# Learning binder design on a STAS protein

The target is the sulfate transporter/antisigma-factor antagonist STAS from Hirschia.

Target sequence: MVEELATPQLEKIIQLESRLTGRAVDSLHLFLLEKSGTDDPILIDASEVTLIDTTAIQVLLSAEKECISREKQFQNNNMSSDFIGAMTTLGLANVVDRWRDGNV

Starting minibinder: SNSEEEEEEELKELKELAERLENGENSVIPSIFMLVMRNPELQARFSKKDPELMQKFKAGDLDKEERKEFAKILLEVIEEELN

Here is the predicted structure of the unmutated complex.
């Protein structure tokens, strides 16, 4: 299976804040809801994340599910070690593997 | 009233976020988006200065230089509302 990304859509990349808790999660949620109503892909960069709570993870999972249902691209393949660690601690290593491999 | 104090605090928060965006910190974009979308008067004042840039911001189509320009105009509009 071979998939090659088109030209970069760098201006559409959603950079996550380092601390994804509280209001930062609320802001992310509203932003992704707005993007869900468009044809834009959801391209996540989680490389700066140092702290994430379960609500933020639920928001990202819901965005992925919505993208799948609408046949839109969802990408979260640039995750920090803290992000990966948090997901793994919650028993979501299969999700980490899926997101890491999504653009192979 | 409490409503006026809450709006002023949101504008001060938005000002700090806009300054960070002007300095190249893209991670503040979702927070700026939330505060901008919650304030239709701010959107209208911004659009008097540059309606196309507001639409590109909403669409997520701003490049690096346009993000800096967006932040500068946003700061102008915030200062006008705070004064």
């Amino acid at each position: 299976m071979v998939e090659e990304l088109a030209t970069p859509q760098l201006e559409k990349i959603i950079q996550l804040e380092s601390r994804l808790t509280g209001r930062a999660v609320d802001s992310l949620h509203l932003f992704l809801l707005e993007k869900s109503g468009t044809d834009d892909p959801i391209l996540i960069d989680a490389s700066e994340v140092t702290l994430i709570d379960t609500t933020a993870i639920q928001v990202l999972l819901s965005a992925e599910k919505e993208c799948i249902s609408r046949e839109k691209q969802f990408q979260n393949n640039n995750m920090s070690s803290d992000f990966i660690g948090a997901m793994t601690t919650l028993g979501l290593a299969n999700v980490v593997d899926r997101w890491r491999d999504g653009n192979v | 009233s409490n409503s006026e104090e809450e709006e002023e605090e949101e504008l001060k928060e938005l000002k700090e976020l806009a300054e960070r965006l002007e300095n190249g910190e893209n991670s503040v974009i979702p927070s700026i988006f939330m505060l901008v979308m919650r304030n239709p008067e701010l959107q209208a004042r911004f659009s008097k200065k540059d309606p196309e840039l507001m639409q590109k911001f909403k669409a997520g189509d701003l490049d690096k230089e346009e993000r800096k320009e967006f932040a500068k105009i946003l700061l102008e509009v915030i200062e006008e509302e705070l004064n």

All structures here are predicted, and effects on binding are judged from their computed interfaces rather than measured.

## Round 1

What do P30D in the binder's second helix and G60N in a loop do together? Predicted affinity decreases, so the starting design remains the running best. Removing a proline often helps a helix, but neither design is placed reliably on the target, so contacts cannot explain the loss.

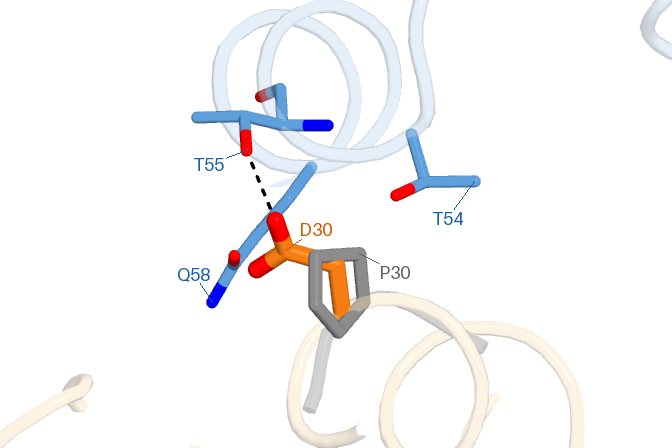
P30D near target Thr54, Thr55 and Gln58, with the old binder laid onto the new pose (old side chain gray, new one orange, target residues blue). Dashes in these pictures mark polar contacts in a single prediction; a bond that most other predictions lack is treated as absent in the text.

## Round 2

How does R67N, in the binder's fifth helix, fare? It ranks worse and is dropped. Asparagine lacks arginine's reach and charge and is less suited to a helix, though without a dependable pose these are only possible causes.

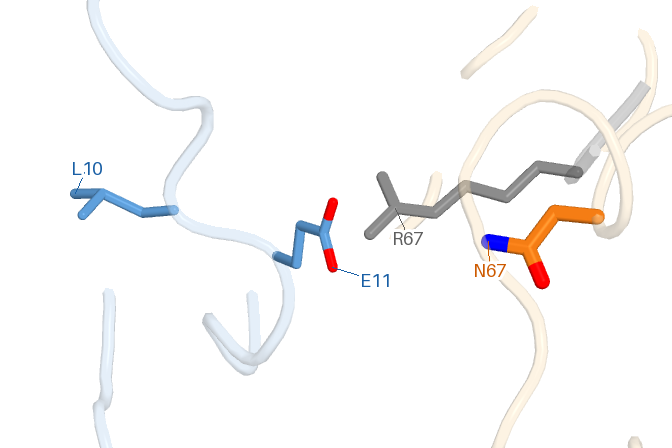
R67N beside target Leu10 and Glu11.

## Round 3

What if the binder loses two negative charges, through E13Q in the first helix and D61I in a loop? The variant is inferior by the score, and both acids stay. Its placement is uncertain, and the two effects cannot be separated.

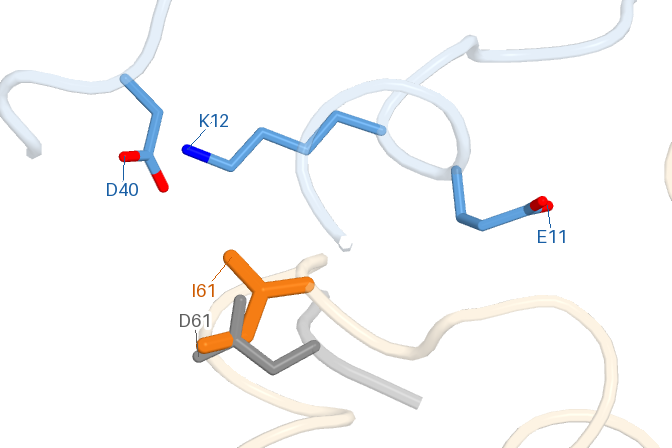
D61I with target Glu11, Lys12 and Asp40.

## Round 4

Does M34S, a smaller side chain in the second helix, make a difference? The ranking is about the same. Binder Ser34 now rests against target Ser27, whereas the methionine has no trustworthy placement, but the starting design is still the running best.

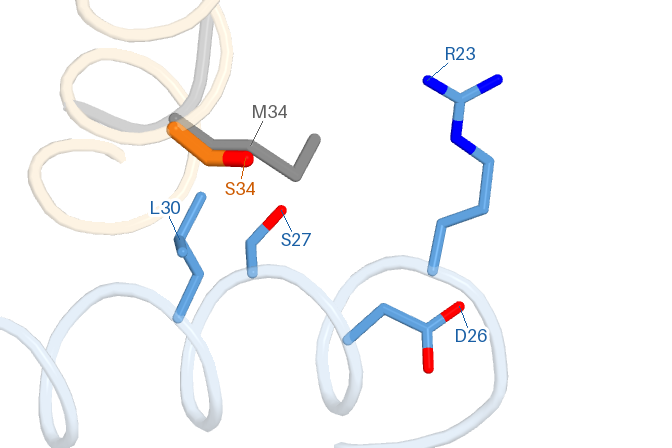
M34S among target Arg23, Asp26, Ser27 and Leu30.

## Round 5

What comes of pairing S27H and F33L in the second helix? The modelled interaction gets weaker, and neither is kept. One substitution adds a ring and the other removes one, but no reliable pose shows which matters.

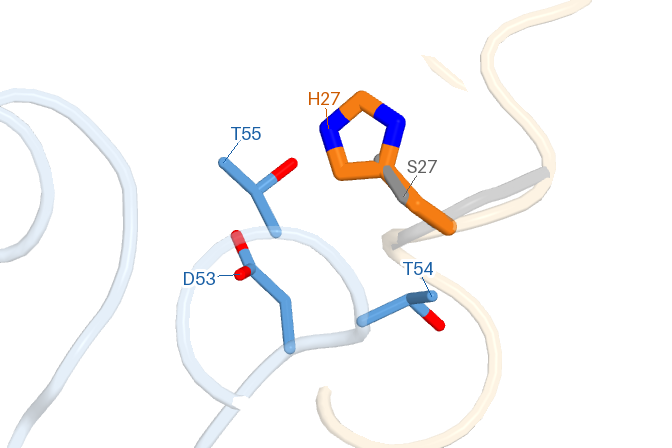
S27H near target Asp53, Thr54 and Thr55, with the old binder laid onto the new pose.

## Round 6

And F33M on its own? This variant is expected to be a weaker binder and is set aside. Methionine is hydrophobic but flexible, so binder position 33 may prefer a rigid ring, an inference with no firm contacts behind it.

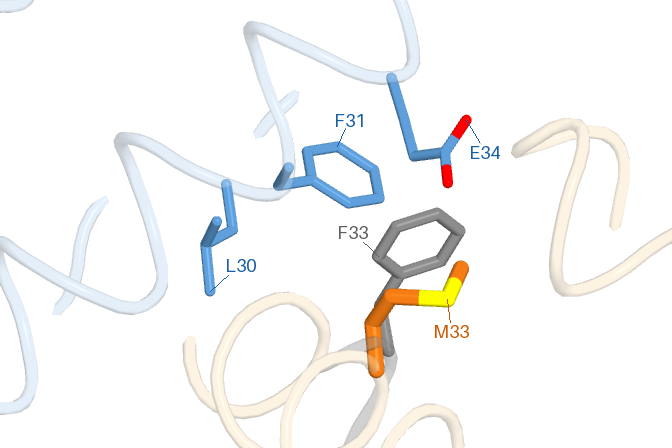
F33M beside target Leu30, Phe31 and Glu34.

## Round 7

How does F33A do alongside the loop substitution D61S? The pair ranks worse than the starting design and is discarded. The binder gives up both hydrophobic surface and a charge, and its pose remains too uncertain to assign a cause.

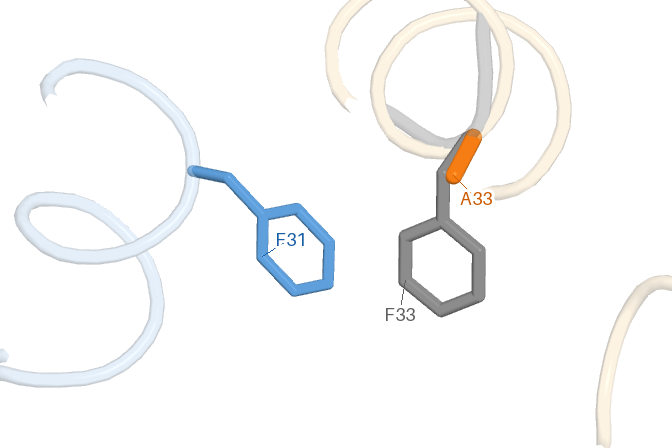
F33A near target Phe31, with the old binder laid onto the new pose.

## Round 8

What does K58R change in the fourth helix? Predicted affinity is essentially level, so the binder keeps Lys58. Both side chains are long and positive, and neither gives a well-defined pose.

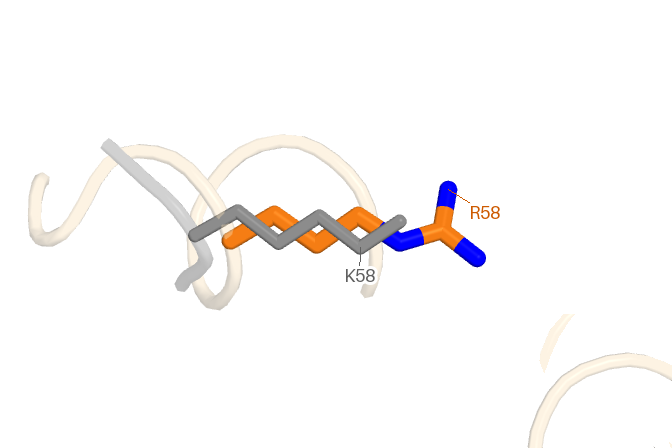
K58R, with no target residue close enough to draw.

## Round 9

What happens when D63S removes a charge from a binder loop? The design ranks about the same, and the substitution is not adopted. Placement stays unresolved, with no sign that this charge matters.

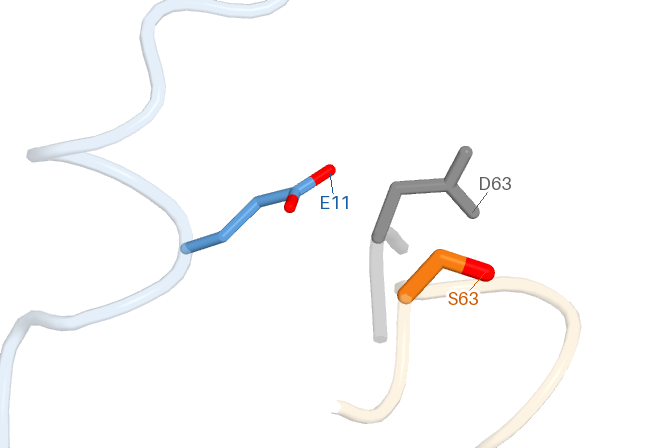
D63S beside target Glu11.

## Round 10

Where do N26K and F33Y, both in the second helix, take the design? Predicted affinity increases, and this becomes the running best.

A definite pose appears. Binder Lys26 hydrogen-bonds to the backbone of target Leu10 and Ile13. Binder Tyr33 lies against target Leu30, Phe31 and Glu34, also hydrogen-bonding to that glutamate. Lysine can reach exposed carbonyls, while tyrosine's ring and hydroxyl suit a hydrophobic patch with a polar rim. Either substitution, or both, could account for the gain.

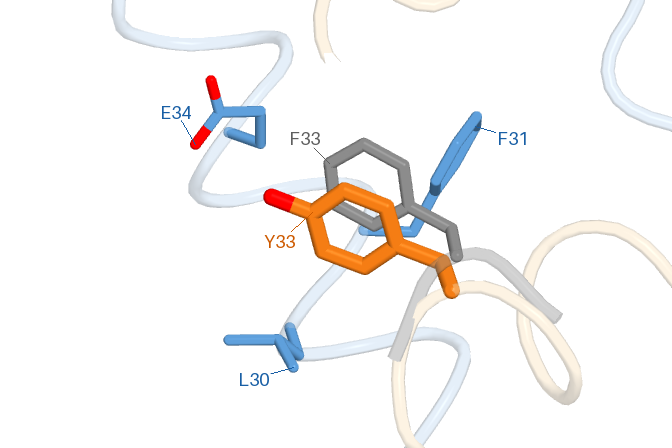
F33Y with target Leu30, Phe31 and Glu34.

## Round 11

What follows from adding E13I in the first helix and P30Y in the second? The design ranks far worse, and both are rejected. In the running best, binder Glu13 forms a salt bridge with target Arg23, and binder Pro30 fits against target Ser27 and Phe31. The variant has no reliable pose. Isoleucine cannot pair with a charge, and tyrosine may be too bulky for proline's place.

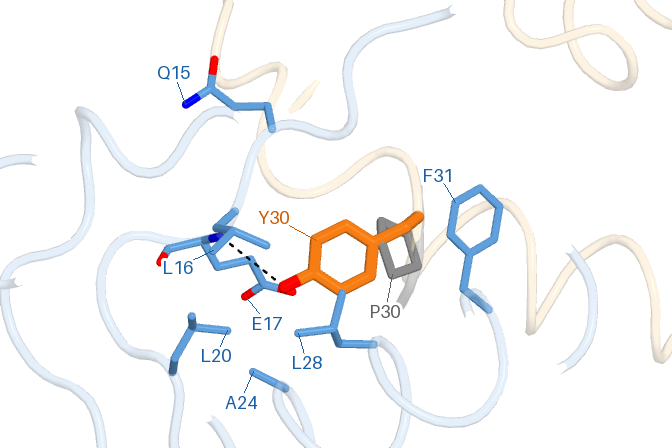
P30Y amid target residues including Leu16, Leu20, Leu28 and Phe31.

## Round 12

How does the binder respond to S27G in the second helix together with D63S? The modelled interaction weakens, leaving the running best in place. Before the change, binder Ser27 sits against target Gln15 and Glu17, while binder Asp63 only grazes target Glu11. Afterwards the pose is uncertain. Since D63S alone makes little difference to the starting design, glycine is the likelier cause, perhaps through lost packing or a looser helix.

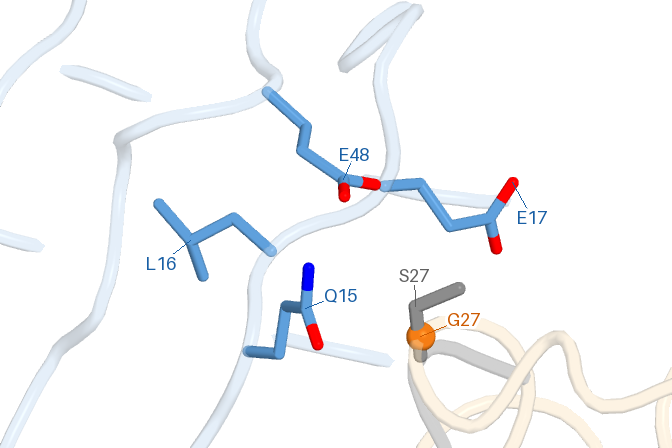
S27G near target Gln15, Leu16, Glu17 and Glu48.

## Round 13

What about S27D with D61S? Predicted affinity decreases sharply, and neither is carried forward. The pose is again ill-defined. An aspartate at binder position 27 could repel target Glu17, and replacing binder Asp61 removes a salt bridge with target Lys12. Both may contribute.

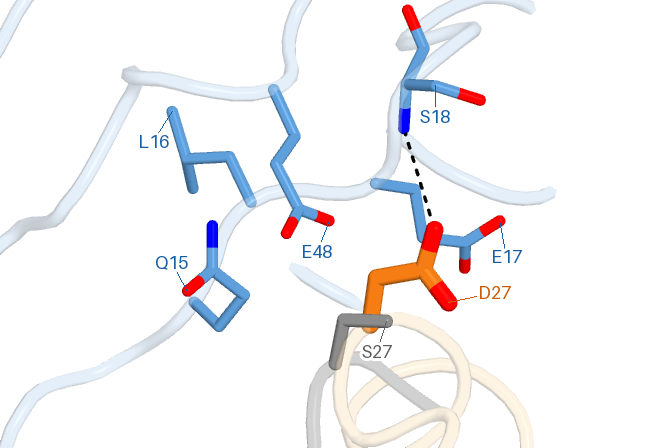
S27D with target Gln15, Leu16, Glu17, Ser18 and Glu48.

## Round 14

How do E13L and the fourth-helix substitution A59E compare with the running best? They are far inferior by the score and are dropped. Leucine gives up the salt bridge to target Arg23. Binder Ala59 only brushes target Lys35 and Asp40, so a glutamate there might meet either attraction or repulsion. With no dependable pose for the variant, its share is unknown.

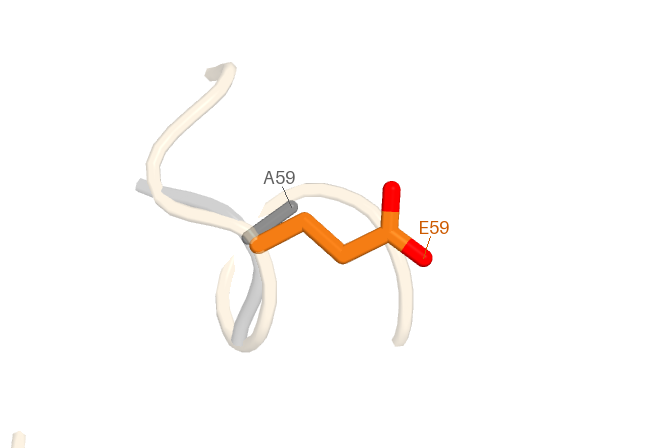
A59E, with the variant laid onto the earlier design's pose and no target residue close enough to draw.

## Round 15

What does G60Q do in the binder's loop? The modelled interaction gets much stronger, making this the running best. Binder Gly60 makes only glancing contact with target Lys12 and Lys35, whereas glutamine settles against target Phe31 and Lys35.

This lone substitution earns the credit, probably because its side chain spans a gap. The shorter asparagine of round 1 is no fair comparison, since it comes with P30D and on a different design.

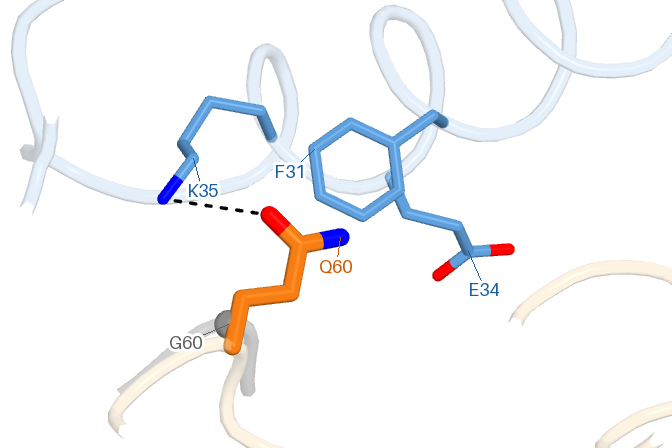
G60Q beside target Phe31, Glu34 and Lys35.

## Round 16

What results from M34A in the second helix plus E81L in the fifth? The design ranks better and takes over as the running best. Binder Met34 touches target Ser27 and Leu30. Alanine keeps only the first contact, and binder Pro30 loses its own contact with target Ser27. Binder position 81 has no consistent target contact before or after.

Lost contacts do not explain a gain. Alanine might ease crowding or steady the helix, but serine there is neutral in round 4, and the leucine could also be responsible.

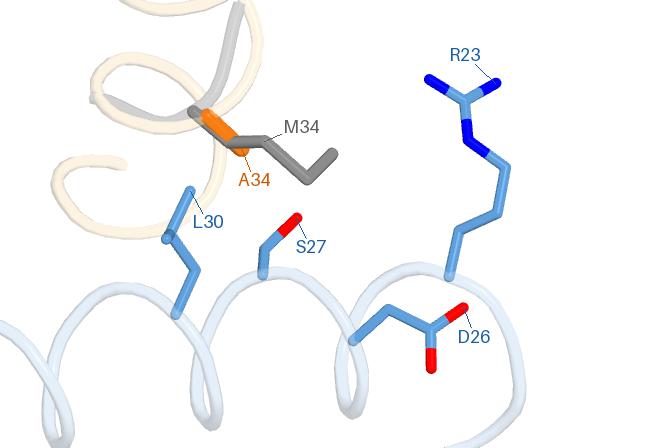
M34A among target Arg23, Asp26, Ser27 and Leu30.

## Round 17

Does D63S matter now, combined with L75I in the fifth helix? Predicted affinity hardly moves, and the running best stands. Serine, like aspartate, merely skims target Glu11, and neither side chain at binder position 75 engages the target steadily. Both sites seem peripheral.

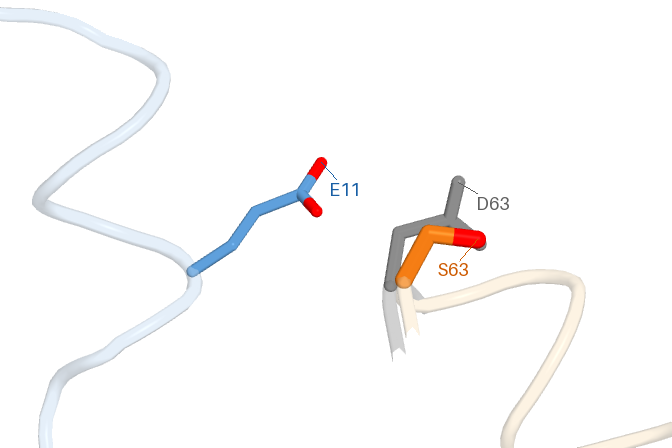
D63S near target Glu11.

## Round 18

What is the effect of shortening two side chains, with E10D in the first helix and I78V in the fifth? The ranking is nearly unchanged, so neither is kept. Binder Asp10 gains a salt bridge to target Arg23, where glutamate has no lasting contact, and binder Lys26 now touches target Gln15. Binder position 78 still lacks a steady partner. The extra bridge may add little because binder Glu13 already pairs with that arginine.

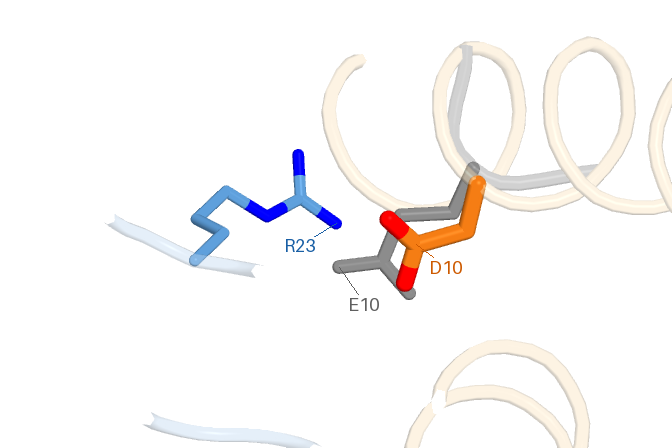
E10D beside target Arg23.

## Round 19

How does the design fare with E13D and D61Q? It is expected to be a weaker binder, and the running best is retained. Binder Asp13 still bridges to target Arg23, but binder Gln61 trades the salt bridge with target Lys12 for a hydrogen bond to target Asp40. That trade is a plausible cause, although aspartate's shorter reach may also count.

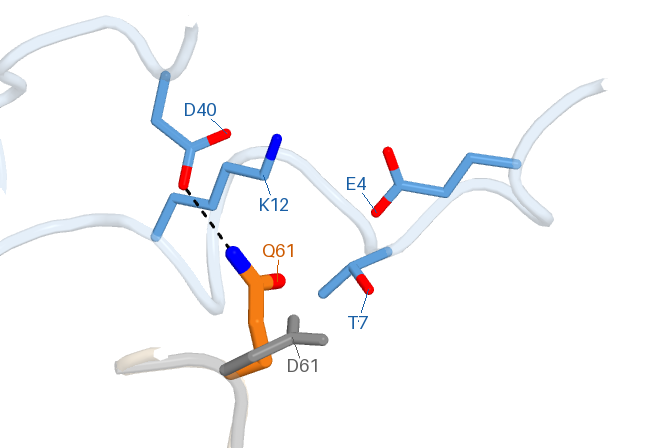
D61Q with target Glu4, Thr7, Lys12 and Asp40.

## What the target wants

The best design overall comes from round 16. It carries N26K, F33Y, M34A, G60Q and E81L, ranks far better than the start and has a confidently predicted interface.

Final sequence: SNSEEEEEEELKELKELAERLENGEKSVIPSIYALVMRNPELQARFSKKDPELMQKFKAQDLDKEERKEFAKILLEVIEELLN

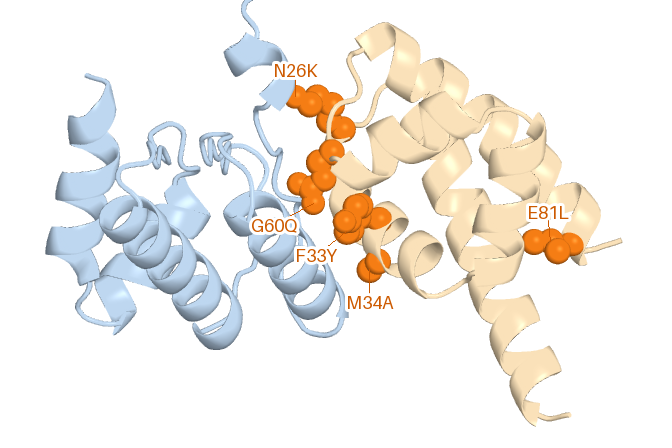
The whole final complex, with the target pale blue, the binder pale orange and side chains that differ from the start as orange spheres.

The predictions favor a binder that gathers around target Phe31. Binder Ile29, Pro30 and Tyr33 meet it from the second helix, with the tyrosine also covering target Leu30 and Glu34. From the loop, binder Gln60, the clearest single gain, lies against target Phe31 and Lys35 and hydrogen-bonds to the phenylalanine's backbone.

Around this patch, the predictions favor polar partners. Binder Lys26 reaches the backbone of target Ile13, and binder Ser31 hydrogen-bonds to target Glu17. Binder Glu13, Asp61 and Arg67 form salt bridges with target Arg23, Lys12 and Glu11, respectively, and every variant altering one of them ranks worse, though usually alongside another substitution. Small side chains appear to suit binder positions 27 (serine) and 34 (alanine).

The computed results argue against hydrophobic residues at binder position 13, against glycine, histidine or aspartate at 27, against aspartate or tyrosine at 30, and against losing the aromatic ring at 33. Most of these cautions rest on paired substitutions and remain tentative.